Interviewer: The surface this binder covers spans a helix, several strands and their nearby loops, mixing aromatic and acidic side chains. It belongs to CdiI, a ribonuclease toxin immunity protein from Eubacteriales.

The target sequence, possibly a single domain, is: MRVSEEKEKYLKLYFEYICFLGELEIGAVKQMAQSKGQGAEYISCSFDPEDEDYKEGYVTLLFWKPADDEDTMIFIENSLFYERLLEVCNAHITKNSNDKELLDGYLNQIKKDLKIS

The starting minibinder, with 66 residues and three helices, is: MTTKEERRERYRKEGGLANIQIPKFAQLLAAAAGDPLADSPDFPEFAEYFERGREEFIAWMRERLA

Computed backbone of the complex, before any changes:
Amino acid sequence: MRVSEEKEKYLKLYFEYICFLGELEIGAVKQMAQSKGQGAEYISCSFDPEDEDYKEGYVTLLFWKPADDEDTMIFIENSLFYERLLEVCNAHITKNSNDKELLDGYLNQIKKDLKIS
Amino acid sequence: MTTKEERRERYRKEGGLANIQIPKFAQLLAAAAGDPLADSPDFPEFAEYFERGREEFIAWMRERLA
Repeated sequence: MRVSEEKEKYLKLYFEYICFLGELEIGAVKQMAQSKGQGAEYISCSFDPEDEDYKEGYVTLLFWKPADDEDTMIFIENSLFYERLLEVCNAHITKNSNDKELLDGYLNQIKKDLKIS
Repeated sequence: MTTKEERRERYRKEGGLANIQIPKFAQLLAAAAGDPLADSPDFPEFAEYFERGREEFIAWMRERLA
């Protein structure tokens, strides 16, 4: 099943946000690992079962007015979100190999929390 | 259960790592203006540049969602 055009637009935006100005924000990955989510006032992700909008098997992306025309909630399958997260983290590690151990640790925790493998 | 509104307010209020992007926009604007405050270690605390950074972040998202 293919990701809809709308889902892909929002998923792309989320990862552009954590790679703001072309550089991965390691602190965003850390926050995901520590808090089962990460966010700012206008854009966030969540996979915390304590959150009201939690949907098992999915990461919830939120986009808020006025940055979006309307408040928007997008559900992304856990495996798809993690695949994209791996891509941006591995690209960063290729350029900054000293960050490998740290990011791999965060990624392992996120993988466990998303119940992948 | 935490609502999405409660999470938004927490992110807005606490200024966690997720809010670093807004100060980055503000710092780029200060640097482009030639303002020596762009190099200050206290830069993230200058409210004028945060307001401009917030506006640019909103515009950045809107451009990508258009």

Designer: Every structure here, and every gain, loss or tie, is computed rather than measured. Each candidate is built on, and compared with, the best design so far, which we call the parent sequence.

Interviewer: What's the binding verdict on Leu17Lys + Leu28Phe?

Designer: Indifferent: no real change is predicted, so the parent sequence stays. Lys17, in a binder loop, gains a backbone hydrogen bond to target Gln31, while Phe28 in helix 2 loses leucine's contact with target Leu21. The two may offset each other.

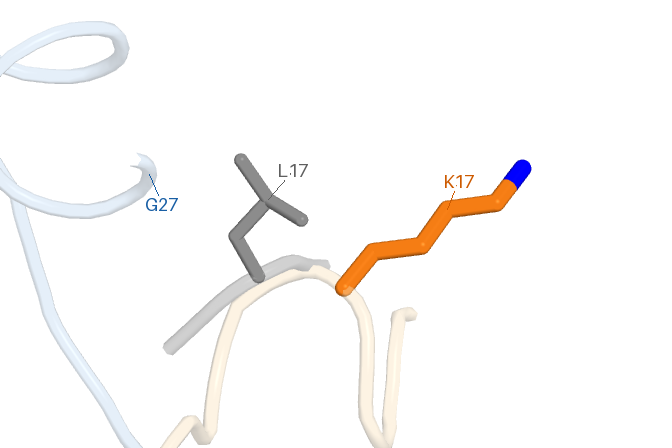
Leu17Lys near target Gly27, with the old side chain gray, the new one orange and target residues blue. Here and below, any dashes link polar atoms that lie close in one sampled model; the discussion ignores those that don't recur across predictions.

Interviewer: True or false: Gln21Asn + Phe25Arg would boost affinity.

Designer: True, predicted affinity rises, and both changes carry forward. In helix 2, the shorter Asn21 hydrogen-bonds to the backbone of target Tyr17, a residue glutamine only rested against. Arg25 keeps phenylalanine's contact with target Phe20, so that contact needs no ring. Neither change can claim the gain alone.

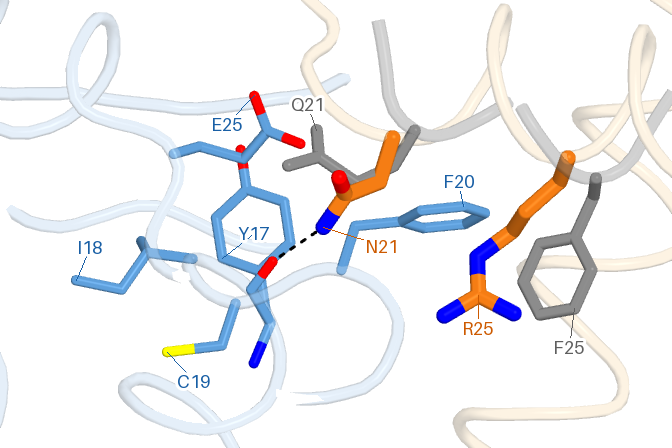
Gln21Asn + Phe25Arg near target Tyr17, Phe20 and Glu25.

Interviewer: With Asn21Lys + Leu65Trp, does the binder fall short of the parent sequence?

Designer: Yes, it is predicted to bind far less well, and no reliable pose emerges. Asn21 sits by target Tyr17 and Phe20, while Leu65, ending helix 3, nestles among target Lys9, Tyr10, Leu13 and Asp68. Tryptophan may be too bulky there, but without a pose that is a guess.

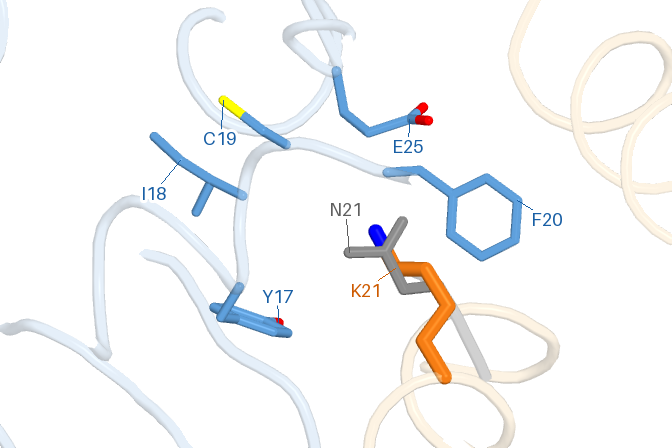
Asn21Lys near target Tyr17 and Phe20.

Interviewer: What's the verdict on Arg25Glu + Arg54Gly?

Designer: Unfavorable: weaker predicted binding. Glu25 lets go of target Phe20 and only grazes target Leu21. Gly54 gives up arginine's salt bridge to target Glu41 and its hydrogen bond and packing with target Tyr42. Glycine may also loosen helix 3.

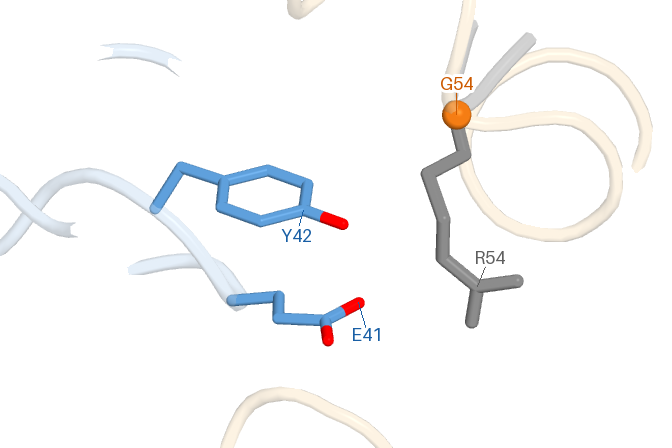
Arg54Gly near target Glu41 and Tyr42.

Interviewer: Would Asn21Tyr + Pro23Arg + Phe43Asp + Arg54Glu raise affinity?

Designer: Yes, modelled affinity goes up, and this becomes the parent sequence. Tyr21 trades a hydrogen bond for packing against both target aromatics, Tyr17 and Phe20. Arg23 forms a salt bridge to target Glu25, where proline had no lasting contact. Loop position 43 stays off the interface. Glu54 keeps its hold on target Tyr42 but brings a like charge near target Glu41, so it may be tolerated rather than helpful.

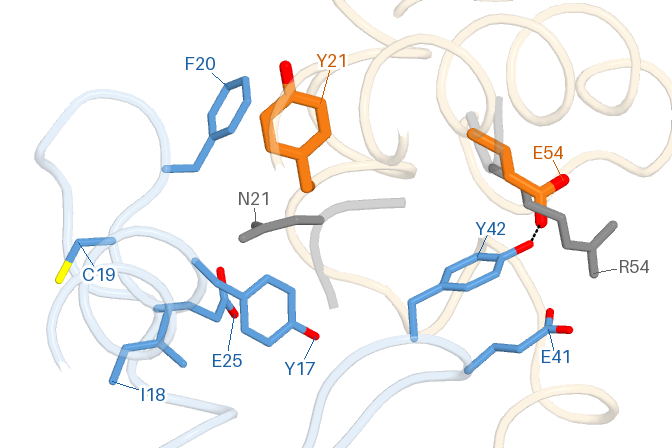
Asn21Tyr and Arg54Glu near target Tyr17, Phe20, Glu41 and Tyr42.

Interviewer: True or false: with Lys24Gly + Glu51Arg, the binder no longer binds as well.

Designer: True, it is predicted to bind less well. Lys24 lies along target Phe20 and pairs with target Glu25, using both its hydrocarbon stem and its charged tip. Glycine has neither, which probably explains the loss, since position 51 in helix 3 makes no stable contact either way.

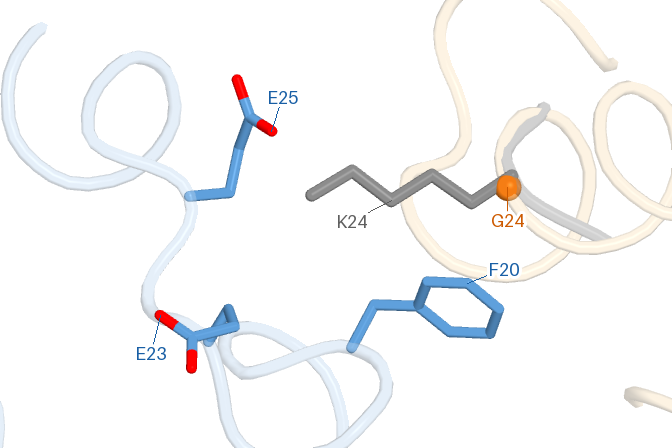
Lys24Gly near target Phe20, Glu23 and Glu25.

Interviewer: How does Arg64Leu + Leu65Lys fare?

Designer: Unfavorably, with weaker computed binding. Leu64 still touches target Leu13 but loses the salt bridge to target Glu16. Lys65 adds a hydrogen bond to target Tyr10 and a salt bridge to target Asp68. Those may not repay the lost charge pair and the cost of partly burying a lysine.

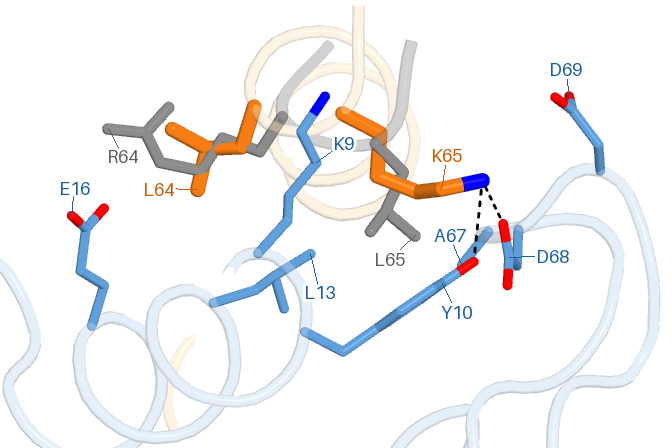
Arg64Leu + Leu65Lys near target Tyr10, Leu13, Glu16 and Asp68.

Interviewer: True or false: Arg7His + Glu54Ser + Ile58Tyr + Trp60Leu would improve affinity.

Designer: False; predicted affinity drops sharply, and the pose shifts. In helix 1, His7 replaces salt bridges to target Asp51 and Asp53 with a hydrogen bond to Asp51. Ser54 loses the hydrogen bond to target Tyr42, and Leu60 loses tryptophan's packing on target Leu13, Glu16 and Tyr17. Tyr58 reaches further, to target Ile43 and Ala67, apparently without compensating.

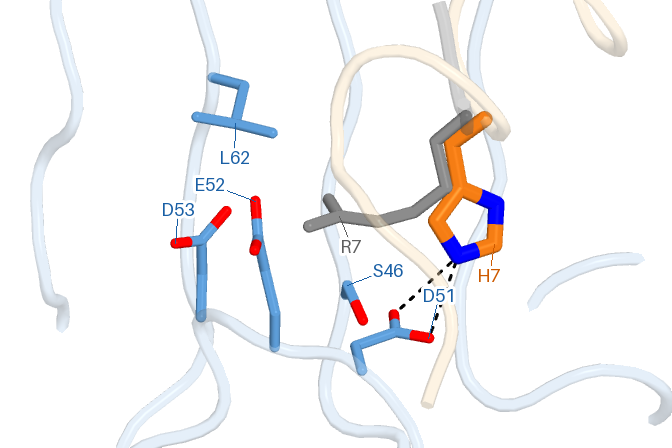
Arg7His near target Asp51, Glu52 and Asp53.

Interviewer: Does Asp39Ile + Glu56Met leave the binder weaker than the parent sequence?

Designer: No, it is predicted to bind better, and both changes are kept. Neither loop position 39 nor helix 3 position 56 steadily touches the target, so direct contacts don't explain it. Elsewhere, binder Asn19 and Ile20 gain interactions with target Tyr17. Shedding negative charge may suit this acidic target.

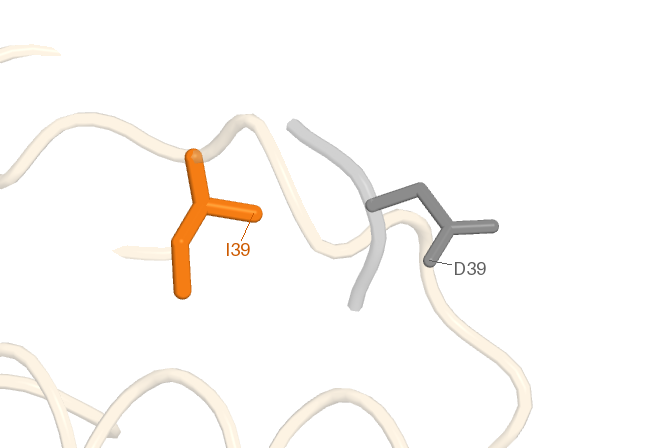
Asp39Ile, with the old binder laid onto the new pose and no target residue close enough to draw.

Interviewer: What's the binding verdict on Tyr11Phe + Phe57Gln?

Designer: Unfavorable: much weaker predicted binding. Phe11 in helix 1 stays on target Gly39, Ala40 and Ser44 but loses target Glu41 and Trp64. Phe57 in helix 3 fits against target Tyr17, Tyr42 and Ile43, whereas glutamine only brushes that area. A polar amide is probably a poor match for such a hydrophobic patch.

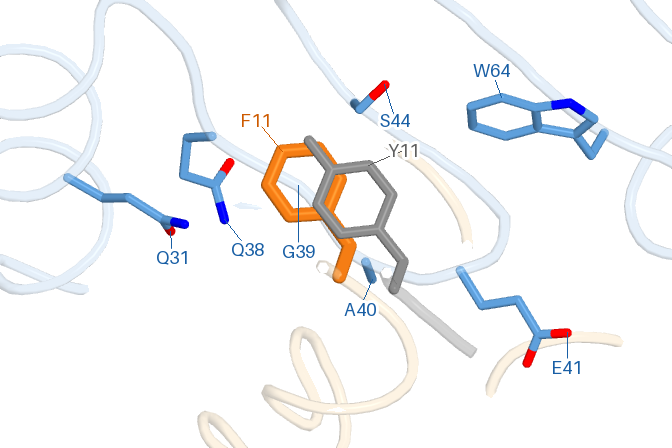
Tyr11Phe near target Gly39, Ala40, Glu41, Ser44 and Trp64.

Interviewer: Would Thr3His + Leu65Glu boost affinity?

Designer: No, computed affinity falls a long way. His3, near the binder's N terminus, gains a hydrogen bond to target Glu52, but neighboring Thr2 loses its backbone bonds to target Glu50 and Glu52. Glu65 finds polar partners in target Tyr10 and Lys65, yet gives up packing on target Lys9, Leu13 and Asp68. Again, charge seems a poor substitute for leucine's fit.

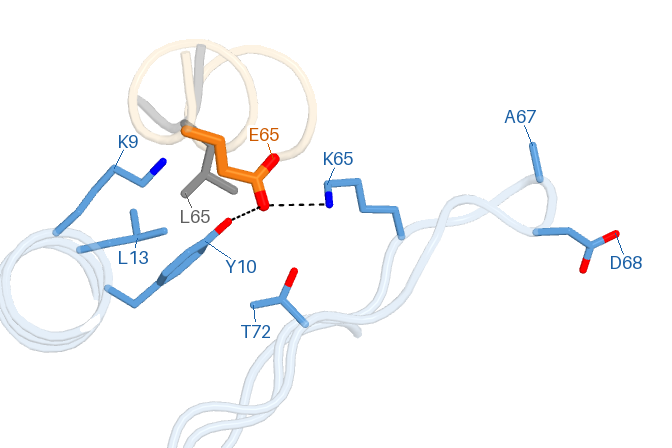
Leu65Glu near target Lys9, Tyr10, Leu13 and Lys65.

Interviewer: True or false: with Lys4Arg + Arg12Lys + Arg23Glu + Lys24Arg, the binder falls behind.

Designer: True, it is expected to bind far less well. Lys12 and Arg24 keep their predecessors' contacts, and Arg4 adds a salt bridge to target Glu52. Glu23, however, loses the bridge to target Glu25. That charge reversal is a likely culprit, though binder Arg8 also loses its bridge to target Glu41.

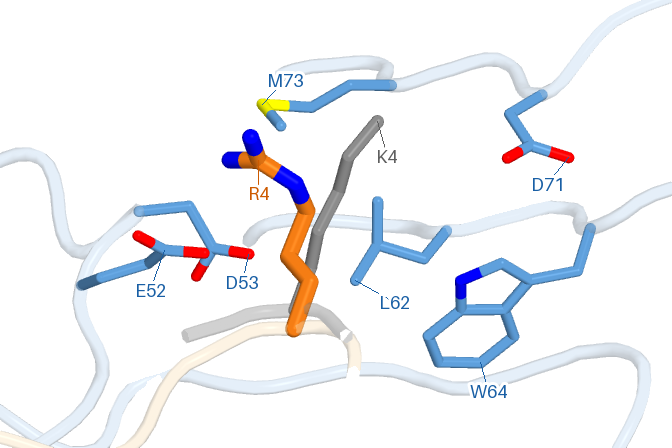
Lys4Arg near target Glu52, Leu62 and Met73.

Interviewer: And the verdict on Arg12Gln + Arg23Tyr + Arg25Met + Phe57Ala?

Designer: Strongly unfavorable in the prediction. Gln12 gains a hydrogen bond to target Glu41, and Met25 still lies on target Phe20. But Tyr23 cannot pair with target Glu25, and Ala57 is too short to reach target Tyr17, Tyr42 and Ile43. Either loss could matter.

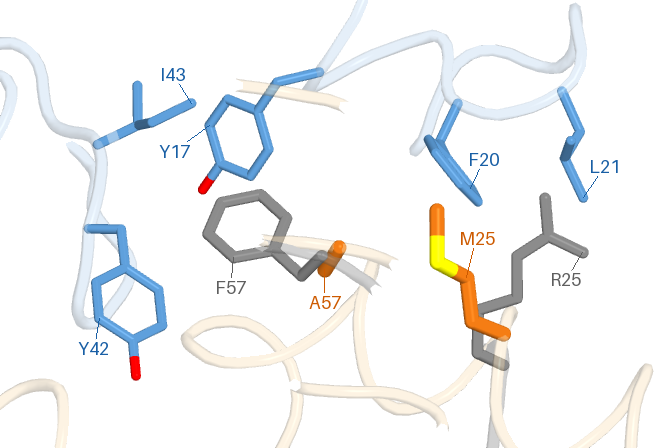
Phe57Ala and Arg25Met near target Tyr17, Phe20, Tyr42 and Ile43.

Interviewer: True or false: Lys4Arg + Arg8Leu would strengthen binding.

Designer: False; modelled affinity goes down. Arg4 keeps target Leu62 and adds contact with target Asp53. Leu8 still rests on target Trp64, but cannot make arginine's salt bridge to target Glu41 or its hydrogen bond to the backbone of target Lys65. Packing alone seems insufficient here.

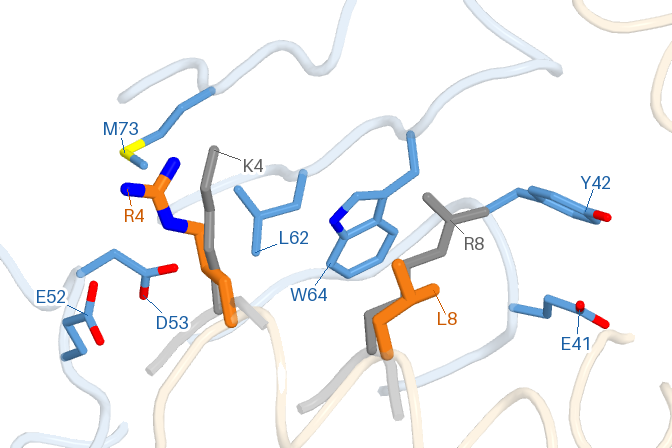
Lys4Arg + Arg8Leu near target Glu41, Asp53, Leu62 and Trp64.

Interviewer: With Thr2Ile + Tyr11Phe + Lys24Arg + Ile58Leu, does the binder lose ground?

Designer: Yes, it is predicted to bind less well. Ile2 preserves its backbone bonds, Arg24 keeps lysine's partners, and Leu58 adds target Tyr42 and Ala67. Phe11, though, slides toward target Gly37 and Gln38, leaving Ala40, Glu41, Ser44 and Trp64. Tyrosine's hydroxyl may help seat the ring, although no candidate isolates that effect.

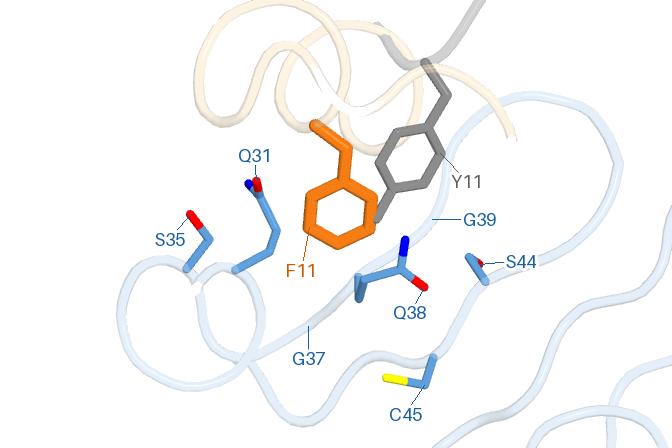
Tyr11Phe near target Gly37, Gln38, Gly39 and Ser44, with the old binder laid onto the new pose.

Interviewer: What's the verdict on Ile20Phe + Phe57Leu + Trp60His + Arg64Tyr?

Designer: Unfavorable: far weaker computed binding. Phe20 in binder helix 2 loses isoleucine's contacts with target Tyr17 and Ile18. Leu57 no longer reaches target Ile43, and His60 merely skims target Glu16, leaving Leu13 and Tyr17. Tyr64 lies along the target helix but forfeits the salt bridge to Glu16. Together they appear to thin the packing around target Tyr17.

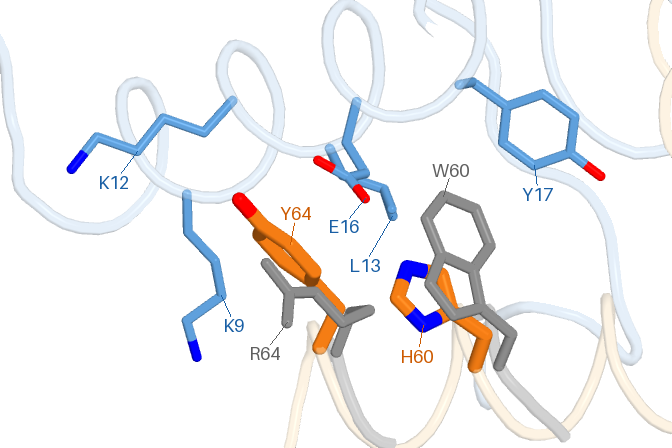
Arg64Tyr and Trp60His near target Lys12, Leu13, Glu16 and Tyr17.

Interviewer: Would Tyr11Lys + Arg12Phe lift affinity?

Designer: No, predicted affinity falls steeply, and the binder changes pose. Lys11 abandons tyrosine's site to pair with target Asp48, while Phe12 leaves target Glu41 for Gln31 and the stretch from Gly37 to Gly39. Binder Thr2 loses its backbone bonds too. Moving the ring one position along seems to misalign helix 1.

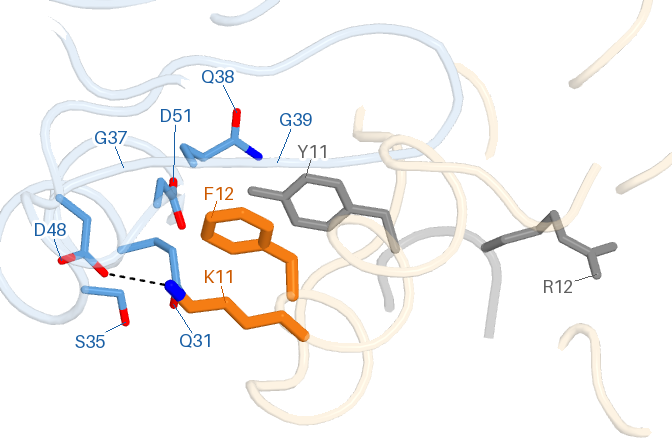
Tyr11Lys + Arg12Phe near target Gln31, Gly37, Gln38, Gly39 and Asp48, with the old binder laid onto the new pose.

Interviewer: True or false: with Asn19His + Ile58Val, the binder no longer matches the parent sequence.

Designer: True, its modelled binding is far weaker. Val58 keeps target Pro66 and adds target Tyr42. His19, in the loop before helix 2, loses asparagine's contacts with target Tyr17 and Ala40, and binder Ile20 loses its backbone bond to Tyr17. That loop may have little room for a ring.

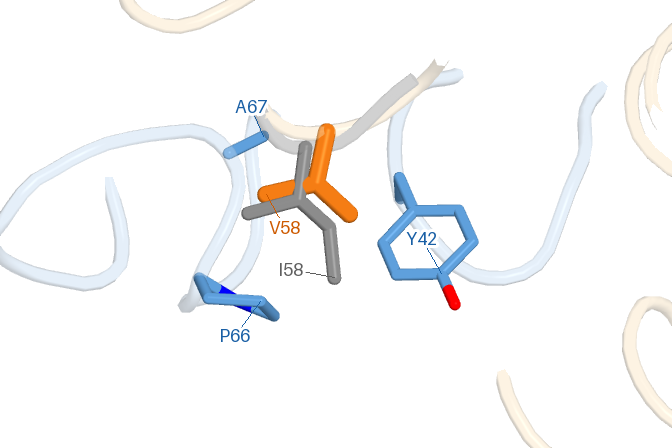
Ile58Val near target Tyr42, Pro66 and Ala67.

Interviewer: What's the binding verdict on Lys4Arg + Tyr11Phe + Phe57Gln + Arg62Lys?

Designer: Unfavorable: much weaker predicted binding. Arg4 gains a salt bridge to target Asp53, but Phe11 loses target Ala40 and Glu41, and Gln57 hardly reaches target Tyr17. Lys62 in helix 3 only leans on target Pro66, losing arginine's hydrogen bond to that backbone and its bridge to target Asp69. The result echoes the earlier candidate with Phe11 and Gln57.

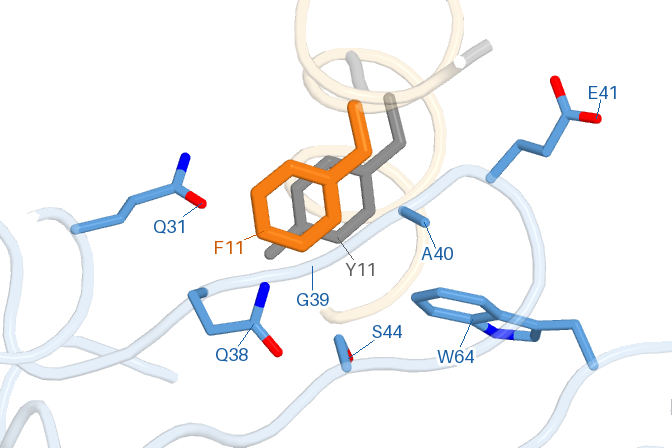
Tyr11Phe near target Gln38, Gly39, Ser44 and Trp64.

Interviewer: Which design comes out best overall?

Designer: The one carrying Gln21Tyr + Pro23Arg + Phe25Arg + Asp39Ile + Phe43Asp + Arg54Glu + Glu56Met. It is predicted to bind far better than the start, with a confidently modelled interface.

Its sequence is: MTTKEERRERYRKEGGLANIYIRKRAQLLAAAAGDPLAISPDDPEFAEYFERGEEMFIAWMRERLA

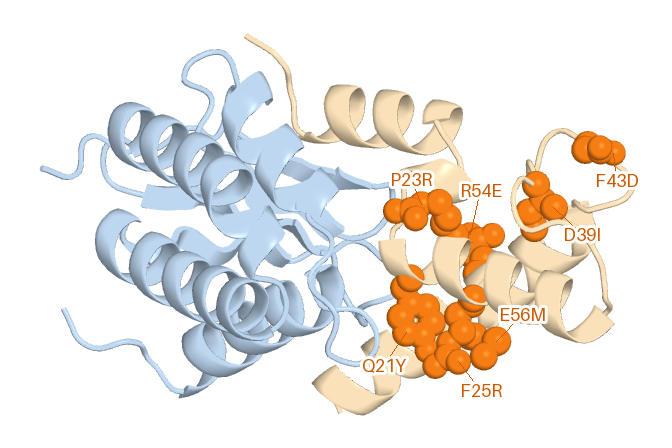
The final complex, with the target pale blue, the binder pale orange and side chains that differ from the start as orange spheres.

Interviewer: So what does this target want from a binder?

Designer: The predictions favor a hydrophobic center with positive charges around it, though every candidate combines changes, so single-position lessons are inferences. In binder helix 3, they favor large aromatics at 57 and 60 and leucine at 65, covering target Tyr10, Leu13, Tyr17, Tyr42 and Ile43. Tyrosine suits binder position 11, against the target strands, while binder Asn19, Ile20 and Tyr21 gather around target Tyr17.

For charge, they favor binder Arg7 against target Asp51 and Asp53, Arg8 against Glu41, Arg23 and Lys24 against Glu25, Arg62 against Asp69, and Arg64 against Glu16. They disfavor shrinking the central aromatics, putting charge or bulk at 65, placing glycine at helical contact positions, and sacrificing those salt bridges or Thr2's backbone bonds for new contacts elsewhere.